Interviewer: A phenylalanine sits midway along a strand near the target's C-terminus, where a binder can pair with the backbone and pack against the side chains. The target is a bacterial DUF7822 domain-containing protein, and the binder is a 63-residue minibinder.

Target: MANRTYLYTTPLDPQTDPPATGTRRLAGISEWSYAIPLVPRILVSVDPCTRQSIIWDDTPGLIAVTARCGPGIARLEKFLSRIDHPGIGTMAEDALRFLRAHTDPDDHFVLECGEIFAMDDEPFADQGSALVAGLADIDAEMEAALAGLAPTKPSFWRRLFTPSQESIEEPLRELGLGYWSDALYFELDGPR

Starting binder: MTRSERLRIINSYQDIMRDELGIRLIHVRDLSSGLTVTVEDDGEIIELHSLDEVRDFIRRKLA

Computed backbone of the complex, before any changes:
Amino acid sequence: MANRTYLYTTPLDPQTDPPATGTRRLAGISEWSYAIPLVPRILVSVDPCTRQSIIWDDTPGLIAVTARCGPGIARLEKFLSRIDHPGIGTMAEDALRFLRAHTDPDDHFVLECGEIFAMDDEPFADQGSALVAGLADIDAEMEAALAGLAPTKPSFWRRLFTPSQESIEEPLRELGLGYWSDALYFELDGPR
Amino acid sequence: MTRSERLRIINSYQDIMRDELGIRLIHVRDLSSGLTVTVEDDGEIIELHSLDEVRDFIRRKLA
Repeated sequence: MANRTYLYTTPLDPQTDPPATGTRRLAGISEWSYAIPLVPRILVSVDPCTRQSIIWDDTPGLIAVTARCGPGIARLEKFLSRIDHPGIGTMAEDALRFLRAHTDPDDHFVLECGEIFAMDDEPFADQGSALVAGLADIDAEMEAALAGLAPTKPSFWRRLFTPSQESIEEPLRELGLGYWSDALYFELDGPR
Repeated sequence: MTRSERLRIINSYQDIMRDELGIRLIHVRDLSSGLTVTVEDDGEIIELHSLDEVRDFIRRKLA
């Protein structure tokens, strides 16, 4: 059983409580096991806000990160356009197509990492603060990721032992690419 | 039961359905009006309306 990062969208302003009789809807659009990959962090990196976790609203110090969808997707598009990697195929186009099909640019992303924070014995508040602080450095992380993807020439022996397509694609999947499916689409009420 | 506890249970069932049974979880609605878990099993769309129904469905498939 995996501990996951969850990415949701909402048409409601996550910083404003809904009316008492209204239902606040969160639609989950993707998840990642055992990590908070770079891609979801890029998506929430433009003018991020914080709030008490919506999923774990009874857990002191646990925050969710919120940001408008449009600016985050635009930043991701610029990042993806800079990837020069043999395994990329249609992964960048597929990611952008999926995100644009499942978001409105005026909606907000909600990033929930409580299950990941629970894997570490550091306090939730400290882990949440580190996550948010790291968003200010997202440009440096994007540059480091691009440098780590730089191709190397195959050796003579590697030409005889062609790596599998899955092996070539793994660094891209570790960034948070390669799987976008409406089978992970959850609909939840917001907090009351 | 909290929403967090329901999501953890549903995710554990998703792992079993995907890894052991080849059953695809399509959609989860966990609204104040009720829970609906929709799965696809060998082309058939099945709606399950409680955690007990999801558990019973999985147990029948594992038997």

How do they meet?

Designer: Every structure and binding outcome here comes from computation, not experiment. The binder's first strand pairs with the target's strand around that phenylalanine, F186, while its first helix reaches the target's M1, R4 and L188. Each step mutates the incumbent, the best binder so far.

Interviewer: What affinity change is expected from R18→M with R24→A?

Designer: None to speak of, so the incumbent stays. On the helix, M18 removes a positive charge near the target's R4. On the strand, A24 gives up a faint touch on the target's D182 and A183. Binder R8 gains a salt bridge to target D58 while binder D15 loses a hydrogen bond, so the changes may cancel.

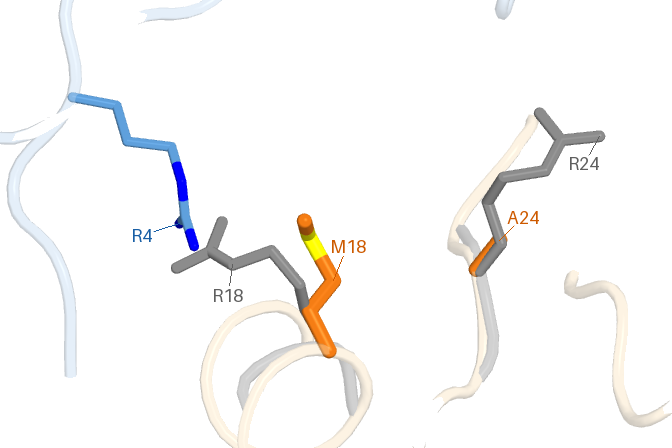
R18→M and R24→A near target R4, with the old binder laid onto the new pose, old side chains gray, new ones orange and target residues blue. These views use one predicted model apiece and draw its polar contacts as dashes; the text follows the consensus of the predictions, so the two can differ.

Interviewer: Does L7→F with R29→Y sacrifice predicted binding strength?

Designer: No, it is about the same, and neither is kept. Helix residue L7 only grazes the target's I55 and L188, whereas F7 packs against I55 and F186. Y29 still lies against the target's E187 but cannot form arginine's salt bridge, which may offset that packing.

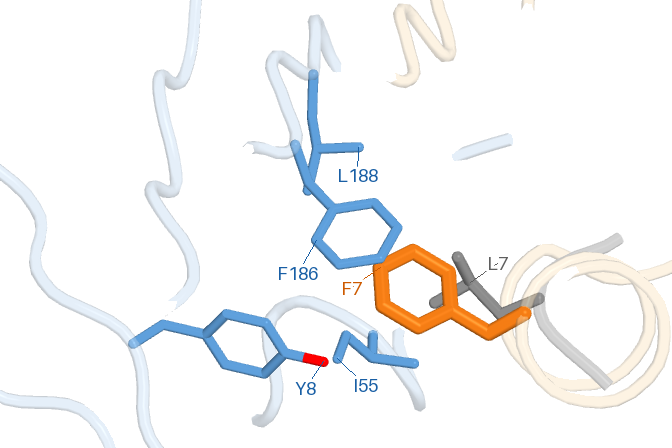
L7→F with target Y8, I55, F186 and L188.

Interviewer: Do the predictions favour or disfavour S4→I with N11→I?

Designer: They disfavour it, and the pair is dropped. In the incumbent, S4 brushes the target's I55 and W56, and N11 its Y6 and E115. The variant has no reliable placement, so any explanation is tentative, but isoleucine branches close to the backbone and may fit this helix poorly.

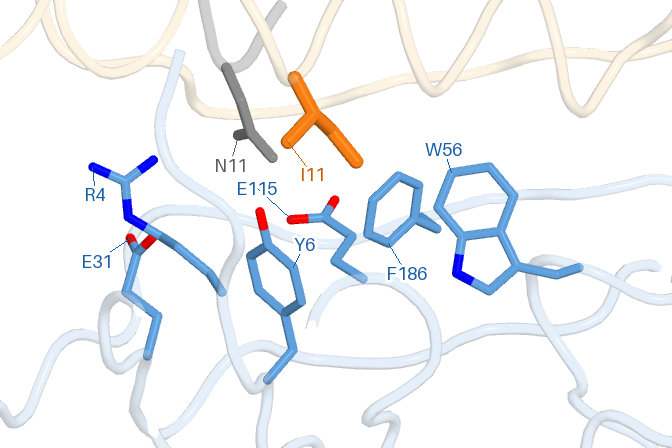
N11→I with target Y6, W56, E115 and F186.

Interviewer: Does H27→Y with L31→E leave modelled binding intact?

Designer: No, it impairs it, and we keep the incumbent. H27 normally rests on the target's Y185 and E187, and L31 on its L188 and D189. This variant also docks uncertainly. Putting glutamate in place of a greasy contact, beside acidic target residues, is a plausible cause.

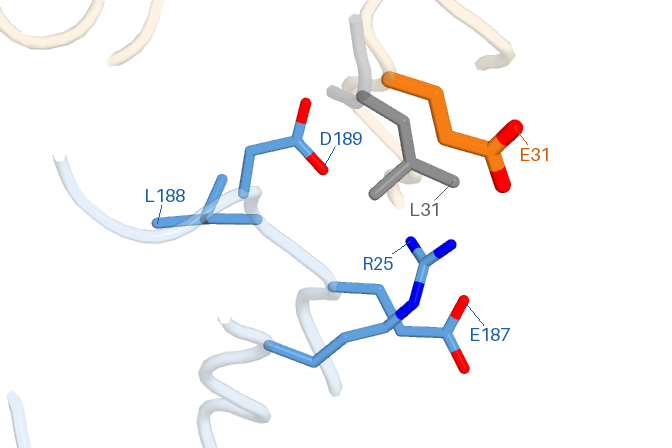
L31→E laid onto the earlier pose, with target R25, E187, L188 and D189.

Interviewer: What is the expected effect of N11→L with D19→E?

Designer: An increase in affinity, making this the incumbent. Where asparagine made only glancing contact, L11 packs against the target's W56 and F186, aromatic surfaces that suit a hydrophobic partner. Position 19 has no lasting target contact either way, so leucine is the likelier contributor.

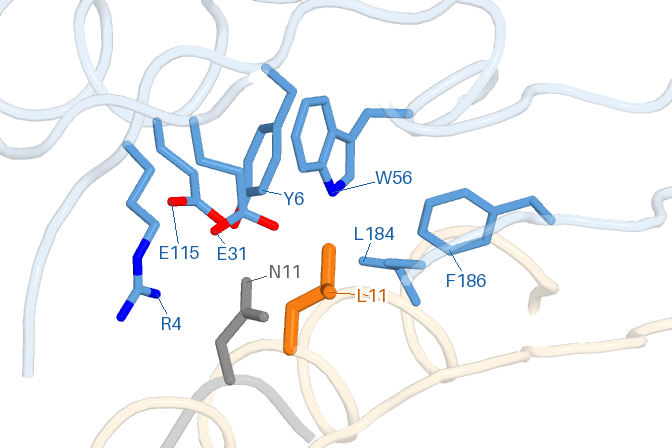
N11→L with target Y6, W56, L184 and F186.

Interviewer: Does L11→N with T38→I cost predicted strength?

Designer: Yes, so L11 stays. The restored asparagine hydrogen-bonds to the target's Y6 and E115 but loses the aromatic packing. Position 38, on the second strand, stays clear of the target. This supports the idea that covering hydrophobic surface here is worth more than those polar bonds.

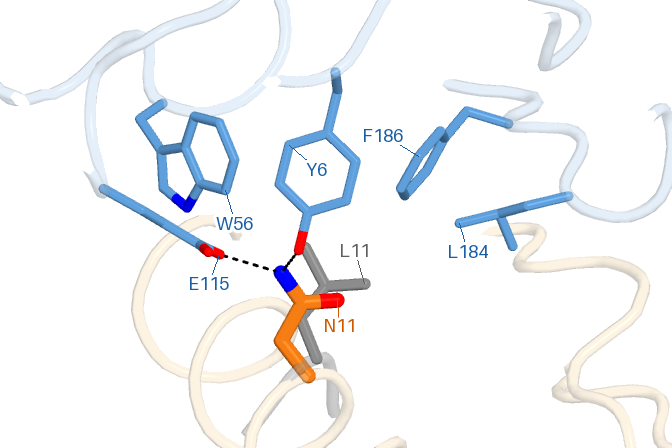
L11→N with target Y6, W56, E115 and F186.

Interviewer: Is L7→Y with H27→F predicted to help or hinder binding?

Designer: To hinder it, so both are discarded. Y7 adds the target's L188 to leucine's contacts with I55 and F186, but binder L11 loses its hold on F186. F27 still packs on the target's Y185, yet cannot make histidine's hydrogen bonds to Y185 and E187. Either loss could matter.

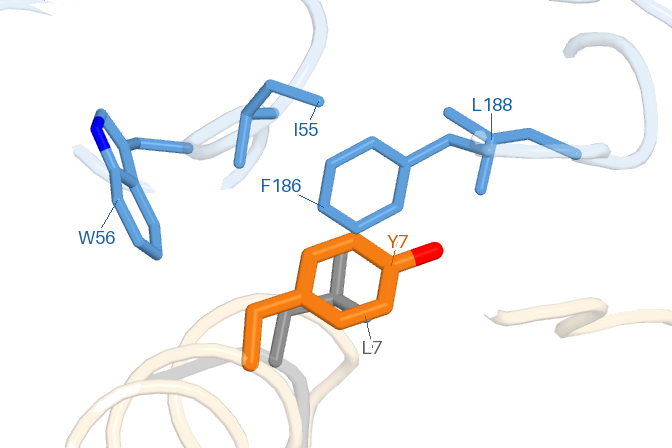
L7→Y with target I55, W56, F186 and L188.

Interviewer: Is computed binding intact after L25→K with V28→I?

Designer: Yes, and it improves greatly, so both enter the incumbent. L25 lay against the target's L184, whereas K25 forms a salt bridge with its D182 and a hydrogen bond to that residue's backbone. I28 keeps valine's backbone pairing and F186 contact. Binder L11 now covers L184, and binder Q14 bonds to target Y6. I suspect lysine anchors this end of the strand, though the mutations arrive together.

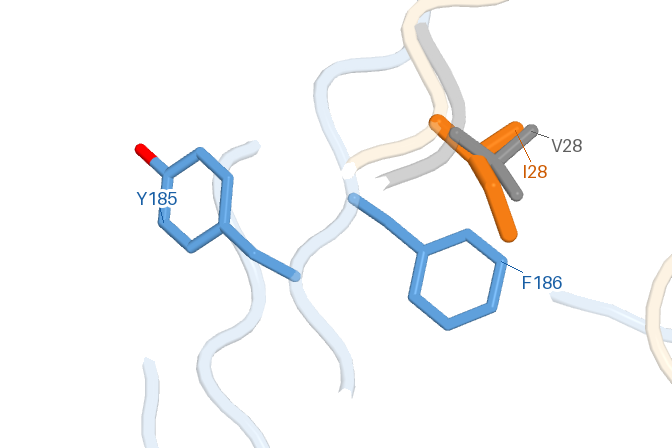
V28→I with target Y185 and F186.

Interviewer: What affinity change do you expect from R3→V with D30→P?

Designer: A large decrease, and both are rejected. Helix residue R3 packs on the target's L188, and D30 pairs with the backbone of its E187. The variant has no dependable pose. Valine lacks arginine's reach and proline lacks an amide hydrogen for strand pairing, so either could be responsible.

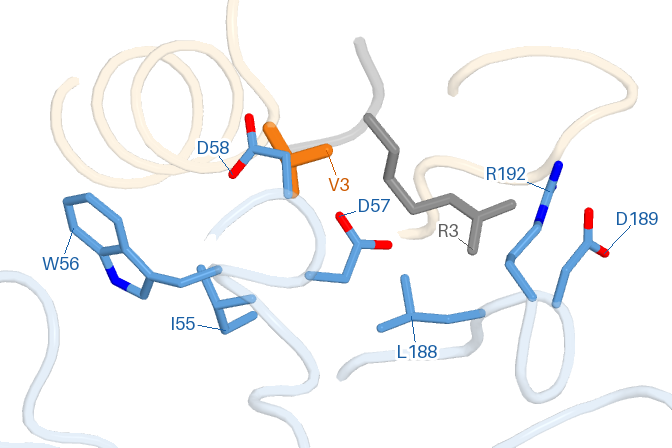
R3→V laid onto the earlier pose, with target D57, L188 and D189.

Interviewer: Does R3→Y with S32→N give up strength in the model?

Designer: Yes, a great deal, so the incumbent stands. Y3 leaves the target's L188 for G190. In the loop after the strand, N32 keeps serine's backbone bond to target D189 and adds side-chain contact. However, binder Q14, D15 and R18 all lose hydrogen bonds, which suggests the helix sits less well.

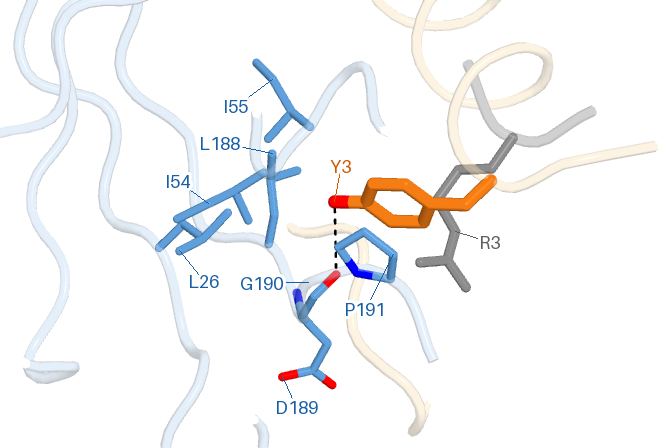
R3→Y with target L188, D189 and G190.

Interviewer: Do the predictions favour R29→H with D30→K?

Designer: They strongly disfavour it, and neither is kept. H29 reduces the salt bridge with the target's E187 to a hydrogen bond. K30 preserves the backbone pairing but reverses the charge, and binder L31 slips off target L188. The lost bridge may contribute, though predicted binding held up without it in the Y29 variant.

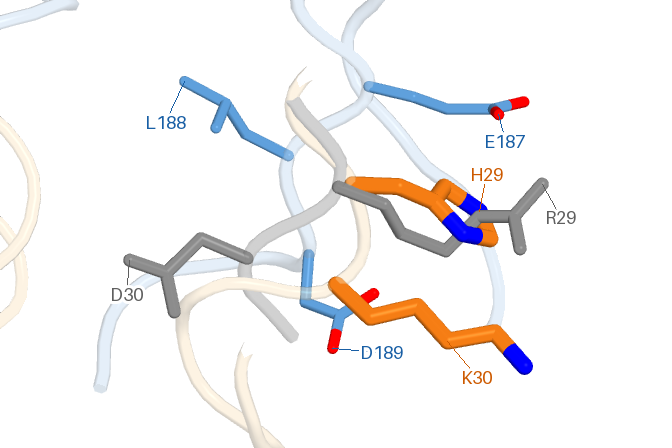
R29→H and D30→K with target E187, L188 and D189.

Interviewer: Does predicted binding survive K25→I with I28→V?

Designer: It is badly impaired, so we discard the pair. I25 returns to packing on the target's L184 and loses the bonds to D182, while binder L11 leaves L184 and F186. V28 makes the same contacts as isoleucine, which points to the missing lysine.

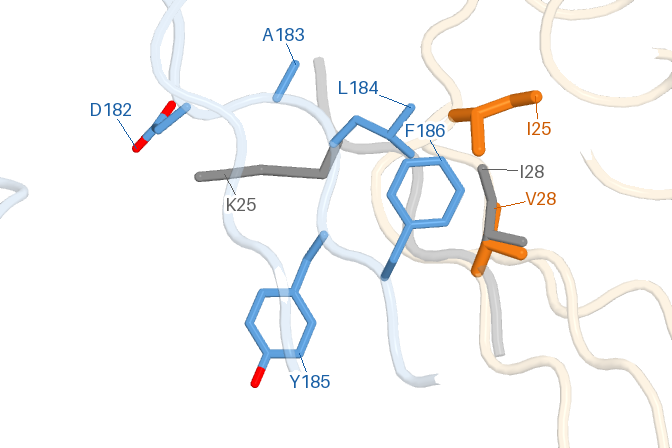
K25→I and I28→V with target D182, L184 and F186.

Interviewer: What is expected of affinity with R29→P and S32→Q?

Designer: A steep fall, leaving the incumbent unchanged. P29 loses the salt bridge and hardly reaches the target's E187. Q32 rests on the target's R192 but gives up the backbone bond to D189. Proline may also distort the strand, consistent with binder L31 losing its D189 contact.

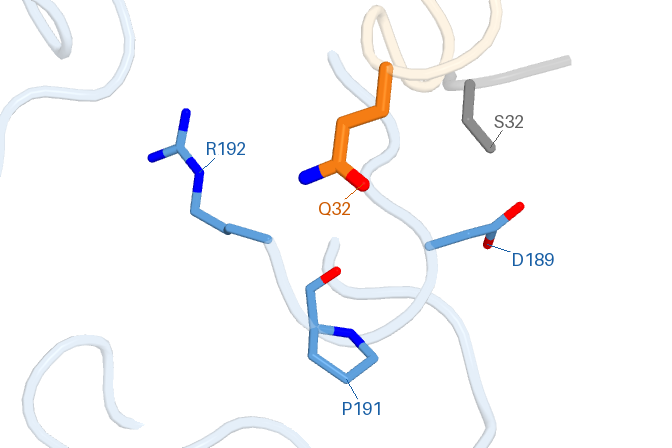
S32→Q with target D189, P191 and R192.

Interviewer: Does R3→F with R18→Q sacrifice computed strength?

Designer: Yes, and both are dropped. F3 extends beyond the target's L188 to several neighbours, including I54 and R192. Q18 keeps only a hydrogen bond to the target's E31, where arginine had a salt bridge and also engaged S181 and A183. Binder R8 loses its bridge to target D58 too. The wider packing apparently cannot repay these losses.

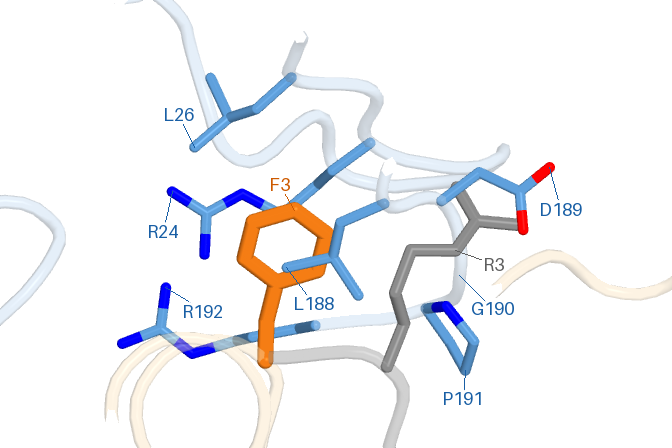
R3→F with target R24, L26, L188 and R192, the old binder laid onto the new pose.

Interviewer: Is R3→E with L11→Y favoured or disfavoured in the model?

Designer: Disfavoured, so neither carries forward. E3 trades packing on the target's L188 for a salt bridge to its R24, but approaches the like-charged D57. Y11 keeps target Y6 and F186, gains W56 and a bond to Y8, and leaves L184. Binder S4 loses its bonds to target I55 and D57, perhaps because repulsion shifts the helix's start.

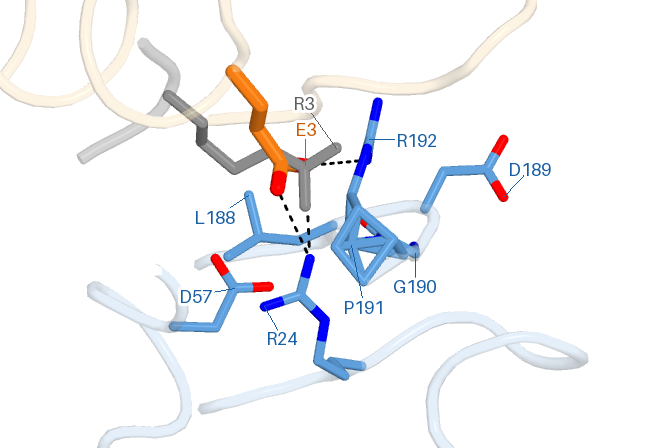
R3→E with target R24, D57 and L188.

Interviewer: Does I28→V with S32→Y leave predicted binding intact?

Designer: Yes, and it improves it, giving a new incumbent. V28 retains the strand pairing and the contact with target F186. Y32 keeps the backbone bond to target D189 and adds packing on R192, whose flat, charged tip suits an aromatic ring. Tyrosine is the likelier source of the gain. Valine's success here also strengthens the case that K25 drove the earlier jump.

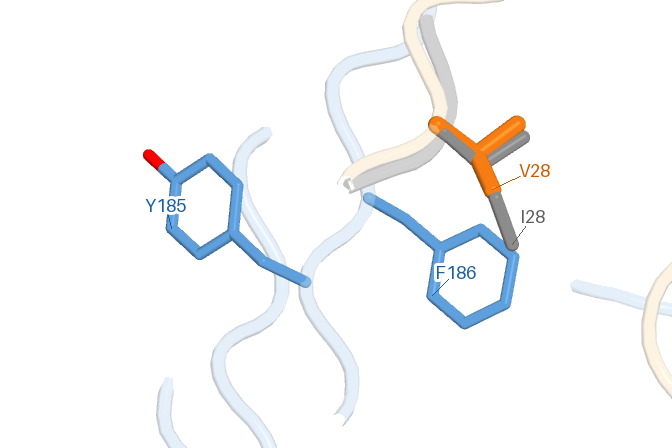
I28→V with target Y185 and F186.

Interviewer: What affinity change is expected from I26→M with V28→N?

Designer: A large decrease, so both are rejected. Each retains its backbone pairing, but M26 loses isoleucine's packing on the target's L184, as does binder L11. N28 adds a bond to the target's Y185 backbone while placing a polar group against F186. Replacing branched, strand-favouring side chains probably loosens this hydrophobic cluster.

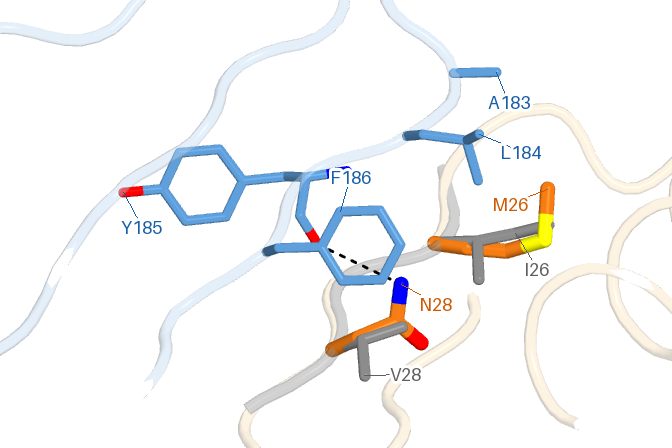
I26→M and V28→N with target A183, L184, Y185 and F186.

Interviewer: Does V28→S with D30→K weaken modelled binding?

Designer: Yes, severely, and the incumbent stays. Both keep their backbone bonds and S28 still touches the target's F186, so their own contacts explain little. Binder Q14 loses its hold on target R4 and Y6. Serine may fill the space too poorly, though K30 has now appeared in another poor variant and could share the blame.

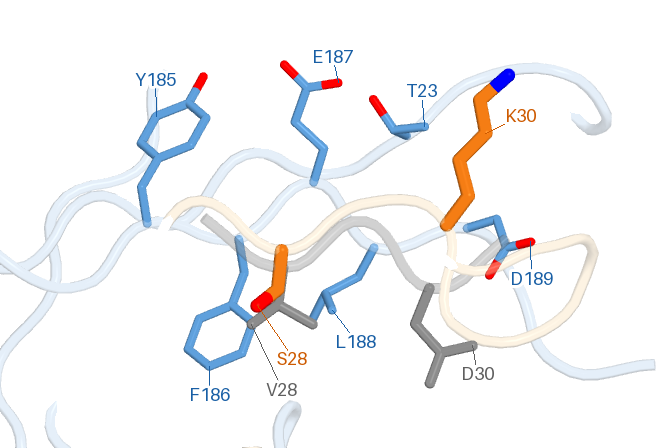
V28→S and D30→K with target Y185, F186 and E187.

Interviewer: Which design comes out best, and what does this target want?

Designer: The incumbent carrying N11→L, D19→E, L25→K and S32→Y, with valine restored at 28. It has a confidently modelled interface and is predicted to bind far better than the start.

Final binder: MTRSERLRIILSYQDIMREELGIRKIHVRDLYSGLTVTVEDDGEIIELHSLDEVRDFIRRKLA

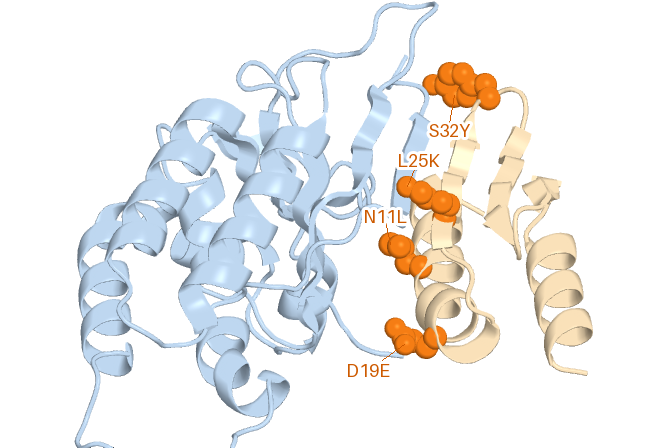
The final complex, with the target pale blue, the binder pale orange and side chains that differ from the start as orange spheres.

The predictions favour a binder strand paired along the target's A183 to E187, with branched hydrophobic residues at 26 and 28. Leucines at helix positions 7 and 11 complete the cover over the target's L184, F186 and L188.

Around that core, they favour positive side chains facing target acids: K25 to D182, R29 to E187, R18 to E31 and R3 to D57. Binder H27 lies against target Y185, L31 against L188, and the ring of Y32 against R192.

They disfavour proline in the paired strand, polar residues at 11 or 28, glutamate at 31, lysine at 30 and every replacement tried for R3. Since mutations come in pairs, each warning is an inference. Extra contacts alone are a poor guide, as variants that gain them while disturbing the core or its polar anchors tend to fare worse in the predictions.